A surface that mixes nonpolar side chains with exposed backbone poses two chemical problems: a binder must cover the nonpolar groups, and it must supply hydrogen bonds to the polar ones from which it displaces water. The target, bacterial ribonuclease HII, presented such a surface to a helical minibinder of 77 residues. All structures and outcomes described here were computed, and none was measured in a laboratory.

Target sequence: MVTHLQLGVDEVGRGALCGPVVSAAVVLDGAGMAKLRQGGLRESKQLSPKQRQAWVPRIQALALAWHIAWAEPQEIDTYNILQATLLSMRRAVMAIPLTPDICLVDGCHAIPDLPYPQRAVIQGDATEISIAAASILAKVWRDEYLCQLAPAYPVYNLACNKGYGTLNHRLALQRYGPSSIHRLSFRPCQLSQTKLP

Starting binder sequence: MNQERRFKEQLKRFKEALKNAEGDNSELQKRLFRKYEQLKSIYDRYFKKIKDKEIKELFKEVSEKIEEKKKRAEKNQ

A model of the two together, with the target as the first chain:
């Protein structure tokens, strides 16, 4: 029988102008968390892209289970970004083939209809090793996904900005309008559909 | 929630996903093989010694189907 399983869940891409919001769930026992902590695992935004990529196989080897899930731009437009984020988190958690003793959810909102004990942890990717692990998996996955999409949408510079609203991305929206992978409900995308005379 | 019940549910879902994944989509096959490795690791660590006949039968069925898919992939290389 497994003992003391902690599930961490985090999302990435909530603030991007295009592409999915992506969540990861990572299940660790005490030994796995200790090894990640001893190895120096820390929140993804303090790591270089190369450091984040190097952590992925280490996290996957120490995790008992993990899963990546997402919500598409159309789902974000249909529900709103908060609800789409929670949906992507629920998708990631519910695909895990183990029952965690506790789910630690980054942020301030609980995941709806989860059949497990859970706790929202503000800035949990900075304080909880399981959330930090999930953050890295989600970040690396989403970054690679946007790089793979970039050739199909060359004017938006997605390989560099990962869908976020850099100056060049906003200028491209003003010039070319939003693409099929843009979040049409987001204000910069709405404004680019109404060109000035 | 009971760990055995949860694992059985996930094995049943995976078995169904294997049935529905007929064909040669290489990205889908890679995802299935990775998922199987997670299930196998969990099974070997926590469920192999447990006297639950249904888990053993489900895992055997899943393992056999995965081996068939691996053999087909090797022949098509």
């Amino acid at each position: 029988m497994v003992t003391h399983l902690q599930l961490g869940v985090d999302e990435v891409g909530r603030g991007a102008l295009c592409g999915p919001v992506v969540s990861a769930a990572v299940v660790l026992d005490g030994a796995g968390m200790a090894k990640l902590r001893q190895g120096g695992l820390r929140e993804s935004k303090q790591l270089s892209p190369k450091q984040r990529q190097a952590w992925v196989p280490r996290i996957q080897a120490l995790a008992l289970a993990w899963h990546i899930a997402w919500a598409e731009p159309q789902e974000i437009d249909t529900y709103n970004i908060l609800q789409a984020t929670l949906l992507s988190m629920r998708r990631a958690v519910m695909a895990i083939p183990l029952t965690p003793d506790i789910c630690l959810v980054d942020g301030c909102h609980a995941i709806p209809d989860l059949p497990y004990p859970q706790r929202a942890v503000i800035q949990g990717d900075a304080t909880e090793i399981s959330i930090a692990a999930a953050s890295i998996l989600a970040k690396v996955w989403r970054d690679e996904y946007l790089c793979q999409l970039a050739p199909a949408y060359p004017v938006y510079n997605l390989a560099c900005n990962k869908g976020y609203g850099t100056l060049n991305h906003r200028l491209a929206l003003q010039r070319y309008g939003p693409s099929s992978i843009h979040r049409l409900s987001f204000r910069p995308c709405q404004l680019s559909q109404t060109k000035l005379p | 929630m009971n760990q055995e019940r949860r694992f059985k549910e996930q094995l049943k879902r995976f078995k169904e996903a294997l049935k529905n994944a007929e064909g040669d989509n290489s990205e889908l096959q890679k995802r299935l093989f990775r998922k199987y490795e997670q299930l196998k690791s969990i099974y070997d660590r926590y469920f192999k010694k447990i006297k639950d006949k249904e888990i053993k039968e489900l895992f055997k069925e899943v393992s056999e189907k995965i081996e068939e898919k691996k053999k087909r992939a090797e022949k098509n290389q």

In the starting model, the binder's first helix lay along the target loop around P97, while its second met the target strand carrying L64, A65 and W66. Each step made replacements in the parent, the best design up to that point.

## Step 1

With F7A/Q10R/K35M/Q38F in place, the binder was predicted to hold the target far more loosely. No reliable placement emerged. Binder K35 and Q38, both in the second helix, had formed hydrogen bonds to the target backbone at A95 and W66, respectively. Methionine and phenylalanine side chains cannot supply these, although the first-helix replacements may also have mattered.

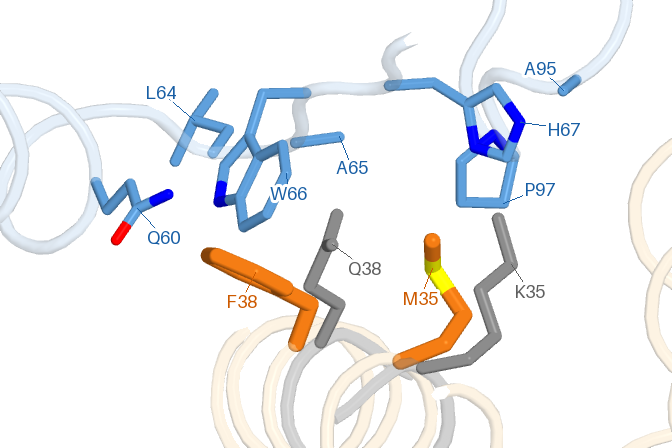
Q38F and K35M near target W66 and A95, overlaid on the parent's pose, with old side chains gray, new ones orange and target residues blue. The close-ups each come from a single predicted structure, whose polar contacts are dashed; the description keeps to bonds found in a majority of the models.

## Step 2

Relative to the parent, R6L/F7Y/Q38M/Y46V seemed to disfavor the predicted complex strongly. Binder R6, in the first helix, had hydrogen-bonded to target Y116 and the backbone of M94 and I96. Leucine lacks its donors, and valine offers less surface than binder Y46 had laid against target M1, V2 and L64. With the variant's position uncertain, these explanations remained inferences.

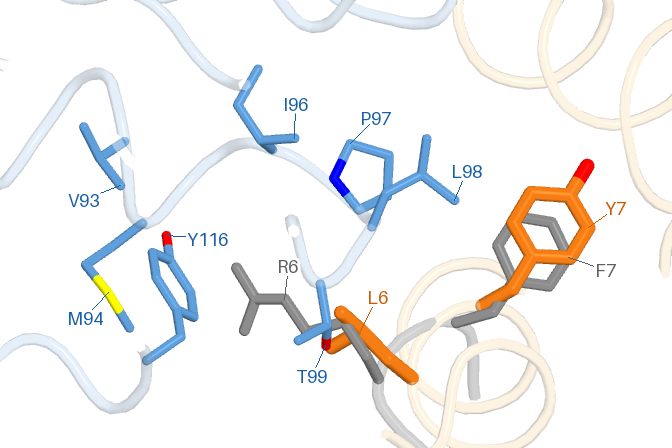
R6L and F7Y beside target M94, I96, P97 and Y116.

## Step 3

The Q10F variant was predicted to be much the stronger binder, and became the parent. In the first helix, glutamine had rested against target I96 and P97; phenylalanine kept both contacts and reached A95. An aromatic ring plausibly suited this nonpolar patch better than an amide. Binder R31 also gained a hydrogen bond to the target's I68 backbone, and binder K35 one to target H67.

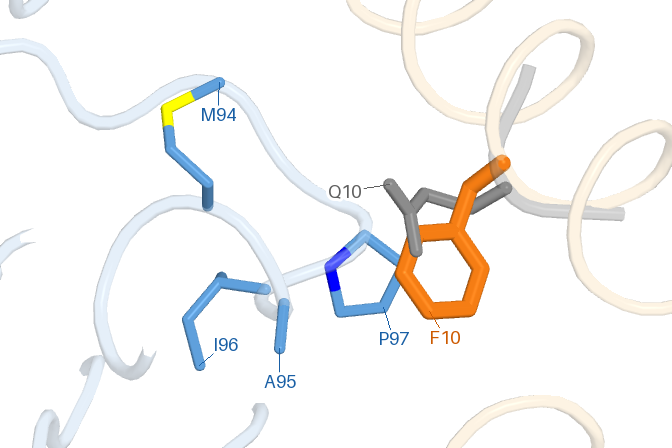
Q10F beside target A95, I96 and P97.

## Step 4

For Q3M/R31Q/Y46K, the prediction was far worse, and the model could not settle on a complex. Methionine could not reproduce the hydrogen bond from binder Q3 to the target's T99 backbone. In the second helix, glutamine may have been too short to reach target I68, and lysine a poor substitute for the ring against target V2 and L64.

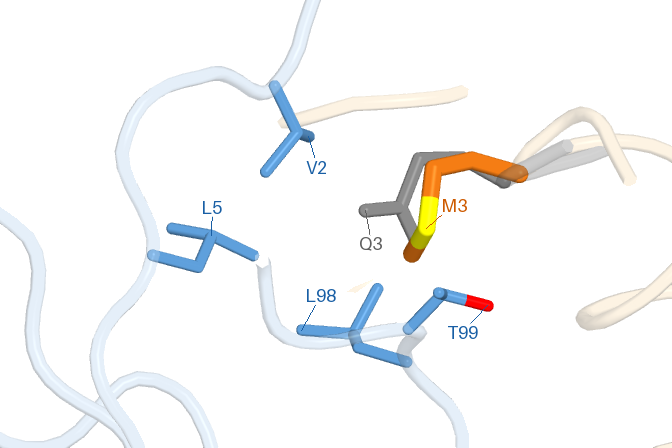
Q3M near target V2 and T99, overlaid on the parent's pose.

## Step 5

Once E4K/K35W/Y46W was introduced, modelled binding was much looser. Binder position 4 had no consistent contact in either form. Binder W35 still touched target H67 but lacked the lysine's hydrogen bonds to it and to the backbone of W66 and A95, while binder W46 kept target L64 and exchanged V2 for L5. Binder R31 also lost its bond to target I68. The added aromatic surface apparently did not repay these polar losses.

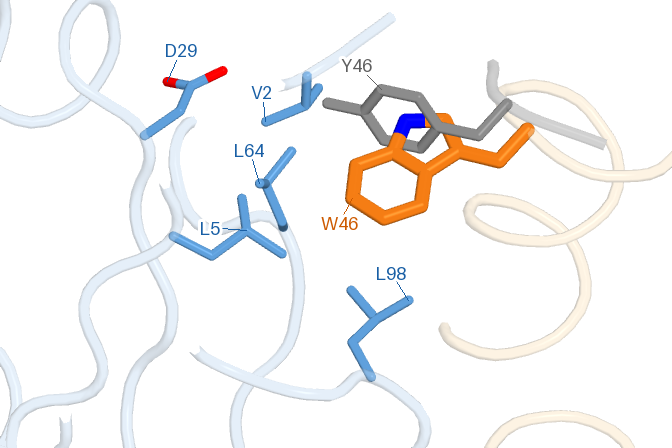
Y46W among target V2, L5 and L64.

## Step 6

Q38S appeared to work strongly against complex formation in the model, leaving no dependable arrangement. Binder Q38 had lain against target A65 and W66 and hydrogen-bonded to the W66 backbone. Serine was probably too short to do so from the parent's position.

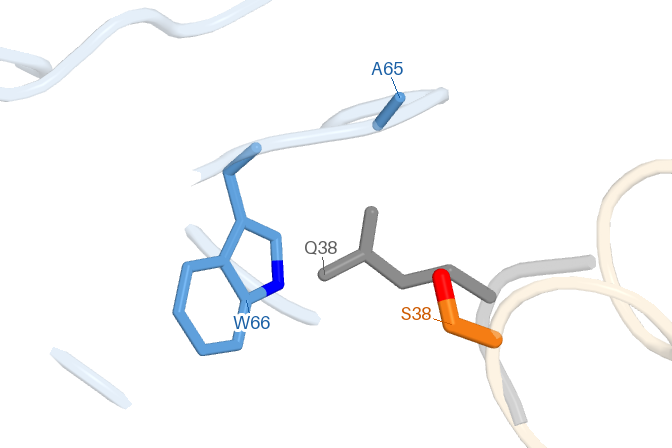
Q38S beside target A65 and W66.

## Step 7

Built from the same parent, Q3M/R13W/Q38W/I42Y was predicted to be much the weaker binder. Its placement was unresolved. The binder gave up two amides that had bonded to the target backbone, and tyrosine may have crowded target P97 and L98, where binder I42 had fitted. Binder R13 had only grazed target M94.

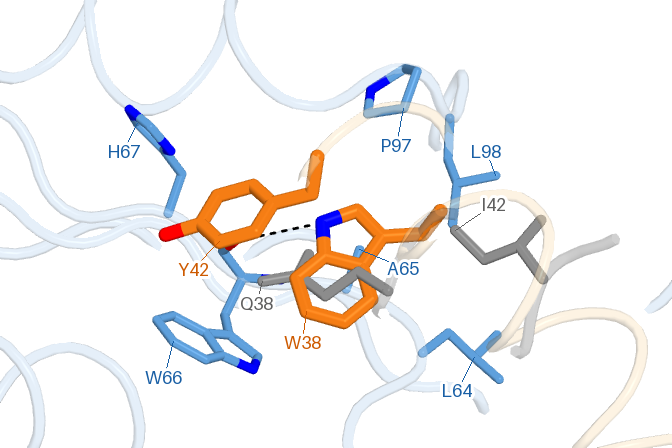
Q38W and I42Y near target W66, P97 and L98.

## Step 8

The computed verdict on F10H/I42F/Y46K was far worse, with no credible docking. All three positions had covered nonpolar target residues. Histidine and lysine brought polarity to those contacts, while phenylalanine changed the shape facing target P97 and L98; their effects could not be separated.

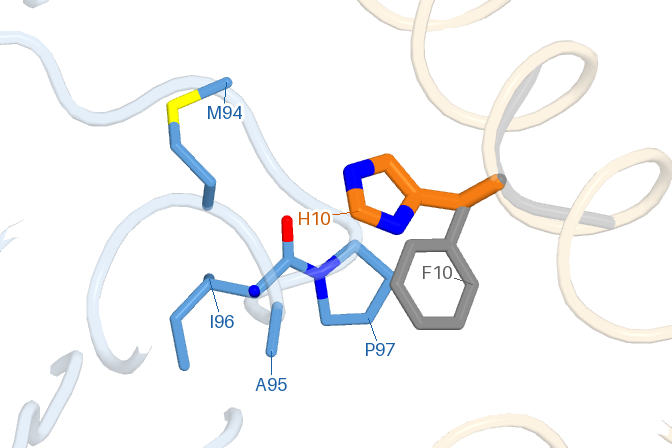
F10H near target A95, I96 and P97, overlaid on the parent's pose.

## Step 9

Carrying R6I/R31W/Y46F, the binder was expected to bind far more loosely, and could not be placed with confidence. Y46F removed only a hydroxyl. The likelier cost was the loss of both arginines, whose long, donor-rich side chains had reached the target backbone at M94, I96 and I68.

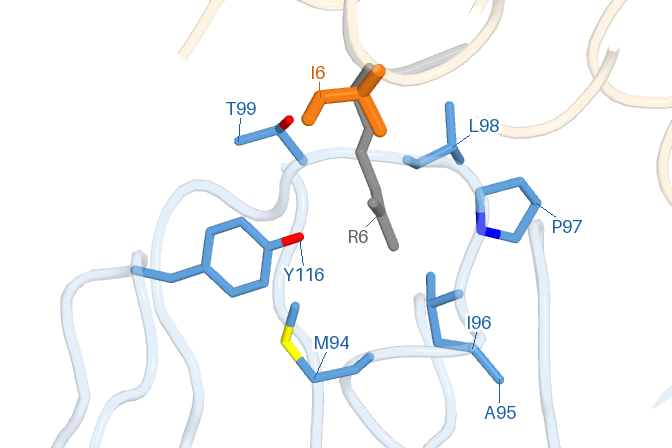
R6I beside target M94, I96 and Y116.

## Step 10

Compared with the parent, R13K/R34S/R45K seemed to favor the predicted complex, and all three replacements were carried forward. The contacts did not explain the gain. Binder position 13 lost its marginal contact with target M94. In the second helix, S34 only brushed target W66, where arginine had rested, and K45 grazed target L64 instead of forming a salt bridge with D29.

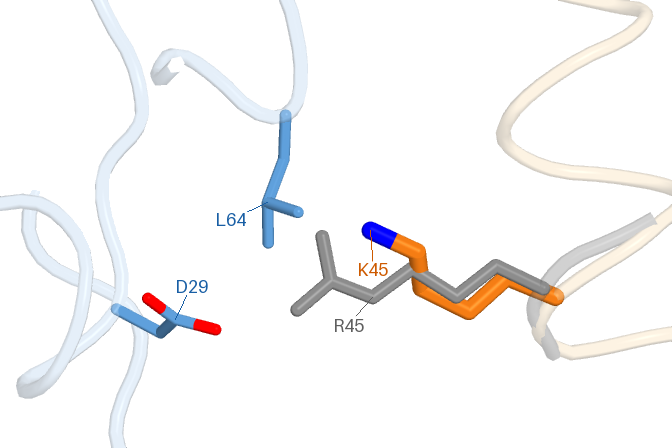
R45K near target D29 and L64.

## Step 11

The M1L/F7K/F10L/L39P variant was modelled as a far weaker binder, without a trustworthy placement. Binder F7, F10 and L39 had all met target P97, whereas the terminal M1 had made little contact. Removing two rings and putting proline within the second helix could have disturbed both this cluster and the fold.

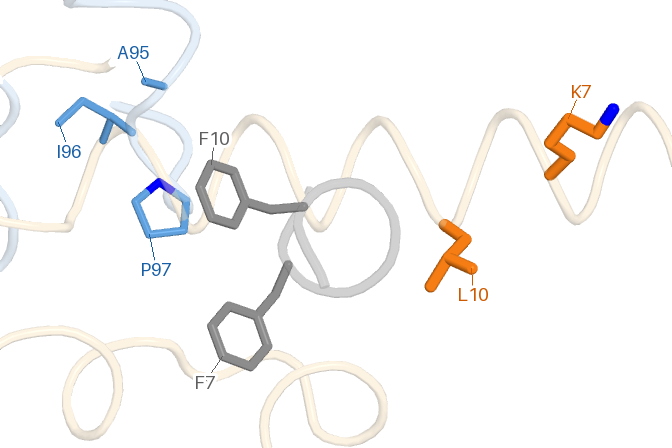
F10L and F7K near target I96 and P97, overlaid on the parent's pose.

## Step 12

For R31K, the prediction was worse. Binder R31 had hydrogen-bonded to target H67 and the I68 backbone while lying against W70. Lysine kept only a glancing contact with target W70, and binder K35 lost its close fit against target H67. In this orientation, charge alone apparently could not replace arginine's reach and forked donor group.

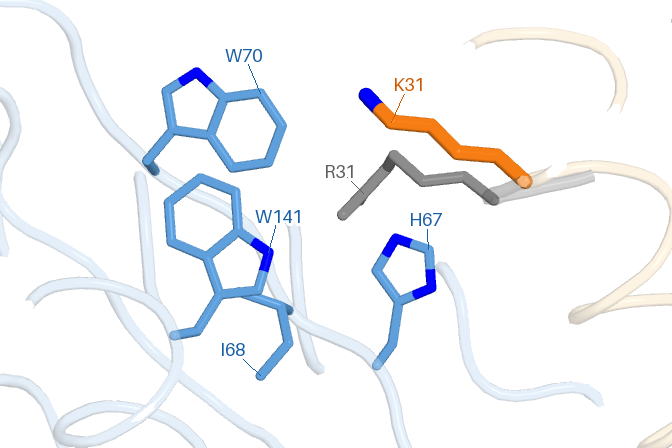
R31K beside target H67, I68 and W70.

## Step 13

After R6A/F10V/L39Y/Y46K, predicted binding was much looser and the complex ill defined. Alanine removed the hydrogen bonds of binder R6, and valine offered less cover for target A95 to P97. Tyrosine beside target P97 and lysine beside target L64 may have added to the cost.

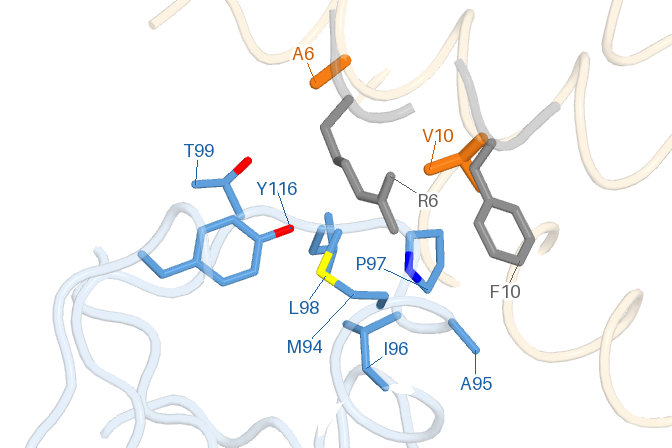
R6A and F10V near target I96, P97 and Y116, overlaid on the parent's pose.

## Step 14

Q38S, now made in the step 10 parent, seemed strongly to disfavor the modelled complex. Serine kept none of glutamine's contacts with target A65 and W66, and the binder shifted. Binder Q3, R6 and I42 found additional contacts, but R31 left target W70, and K35 lost its hydrogen bonds to target W66 and H67. Glutamine thus appeared to steady the second helix in the parent's orientation.

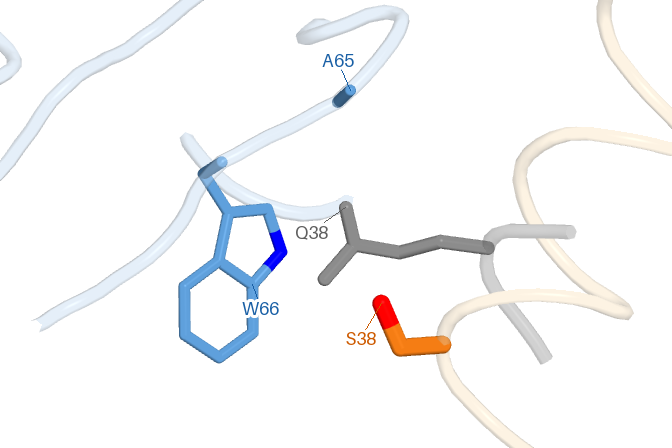
Q38S near target A65 and W66.

## Step 15

Toward the target, R6K/F10Q/R31K/Q38S was predicted to be by far the weaker binder, and its position was indeterminate. It reversed the gain of step 3 and included two replacements that had each been unfavorable alone. Lysine might also have lacked the geometry of binder R6 at target M94, I96 and Y116, but this was not isolated.

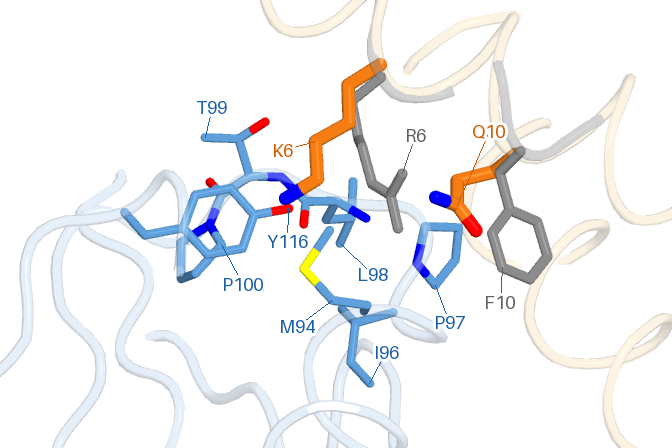
R6K and F10Q near target M94, I96 and Y116, overlaid on the parent's pose.

## Step 16

The computed result for M1A/F7K/F10W/R31W was far worse, with no convincing complex. Binder position 7 lost its ring against target P97, and position 31 the arginine that had bonded to target H67 and I68. Tryptophan may have been too large at position 10, though the other replacements obscured its effect.

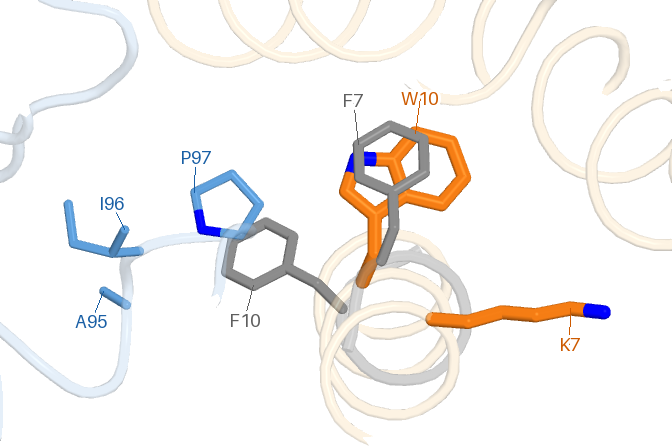
F10W and F7K near target A95, I96 and P97, overlaid on the parent's pose.

## Step 17

With E27P/K30F/R31K/Q38S in place, the binder was predicted to hold the target more tightly, and this variant became the parent. Binder E27 and K30, early in the second helix, had made no consistent contact. The binder now shifted, bringing P27 against target Y145, Q148 and L149, and F30 against target W141, E144, Y145 and Q148. Binder K31 lay among target W70, W141 and Y145, with a salt bridge to E72 and a hydrogen bond to Y145. Binder S38 hydrogen-bonded to target H67 and the W66 backbone, while binder Q3 left target T99.

R31K and Q38S had each been unfavorable alone, so their value appeared to depend on the new orientation. Nonpolar contact with the target helix may have encouraged that shift, but no variant isolated E27P or K30F.

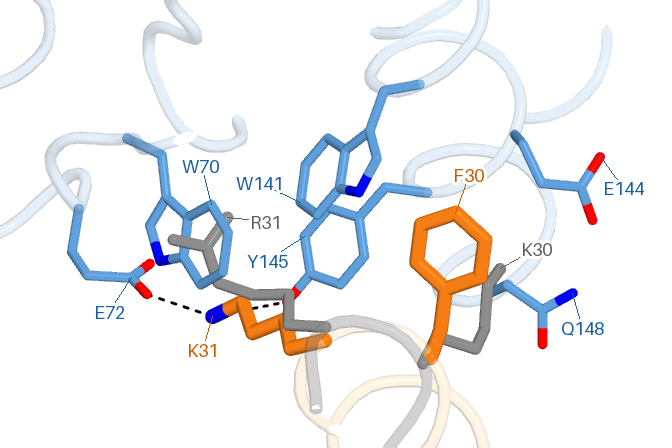
R31K and K30F among target W70, E72, W141 and Y145, with the previous binder overlaid on the new pose.

## The design and its site

The step 17 design, Q10F/R13K/E27P/K30F/R31K/R34S/Q38S/R45K relative to the start, was the best overall. It was predicted to bind far better than the starting design, through a confidently modelled interface.

Final binder sequence: MNQERRFKEFLKKFKEALKNAEGDNSPLQFKLFSKYESLKSIYDKYFKKIKDKEIKELFKEVSEKIEEKKKRAEKNQ

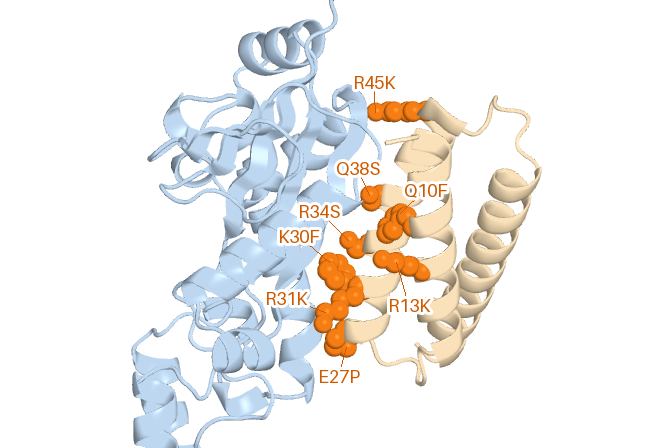
The final complex, with the target pale blue, the binder pale orange and side chains differing from the start shown as orange spheres.

At the target's P97 loop, the predictions favored arginine at binder position 6, finally bonded to Y116 and the backbone of I96 and P97, with nonpolar F7 and I42 covering the proline. Phenylalanine at binder position 10 gave the only isolated gain, although it ended against target H67. At the target helix from W141 to L149, the favored combination was proline at binder position 27, phenylalanine at 30 and lysine at 31, the last paired with target E72. Binder S26 and S34 added hydrogen bonds to target Q148 and W141.

Along the target strand, the predictions favored hydrogen-bonding side chains at binder positions 35 and 38, and tyrosine at 46 against target L64 and L98, with binder K45 reaching the target backbone at Q60 and A63. Side-chain length had to suit the orientation: R31 and Q38 served the earlier one, and K31 and S38 the final one. The predictions argued against shortening either residue alone in the earlier orientation. On evidence from combined replacements only, they also argued against exchanging the donors at positions 6, 31, 35 and 38 for nonpolar side chains, or placing lysine at 7 or 46.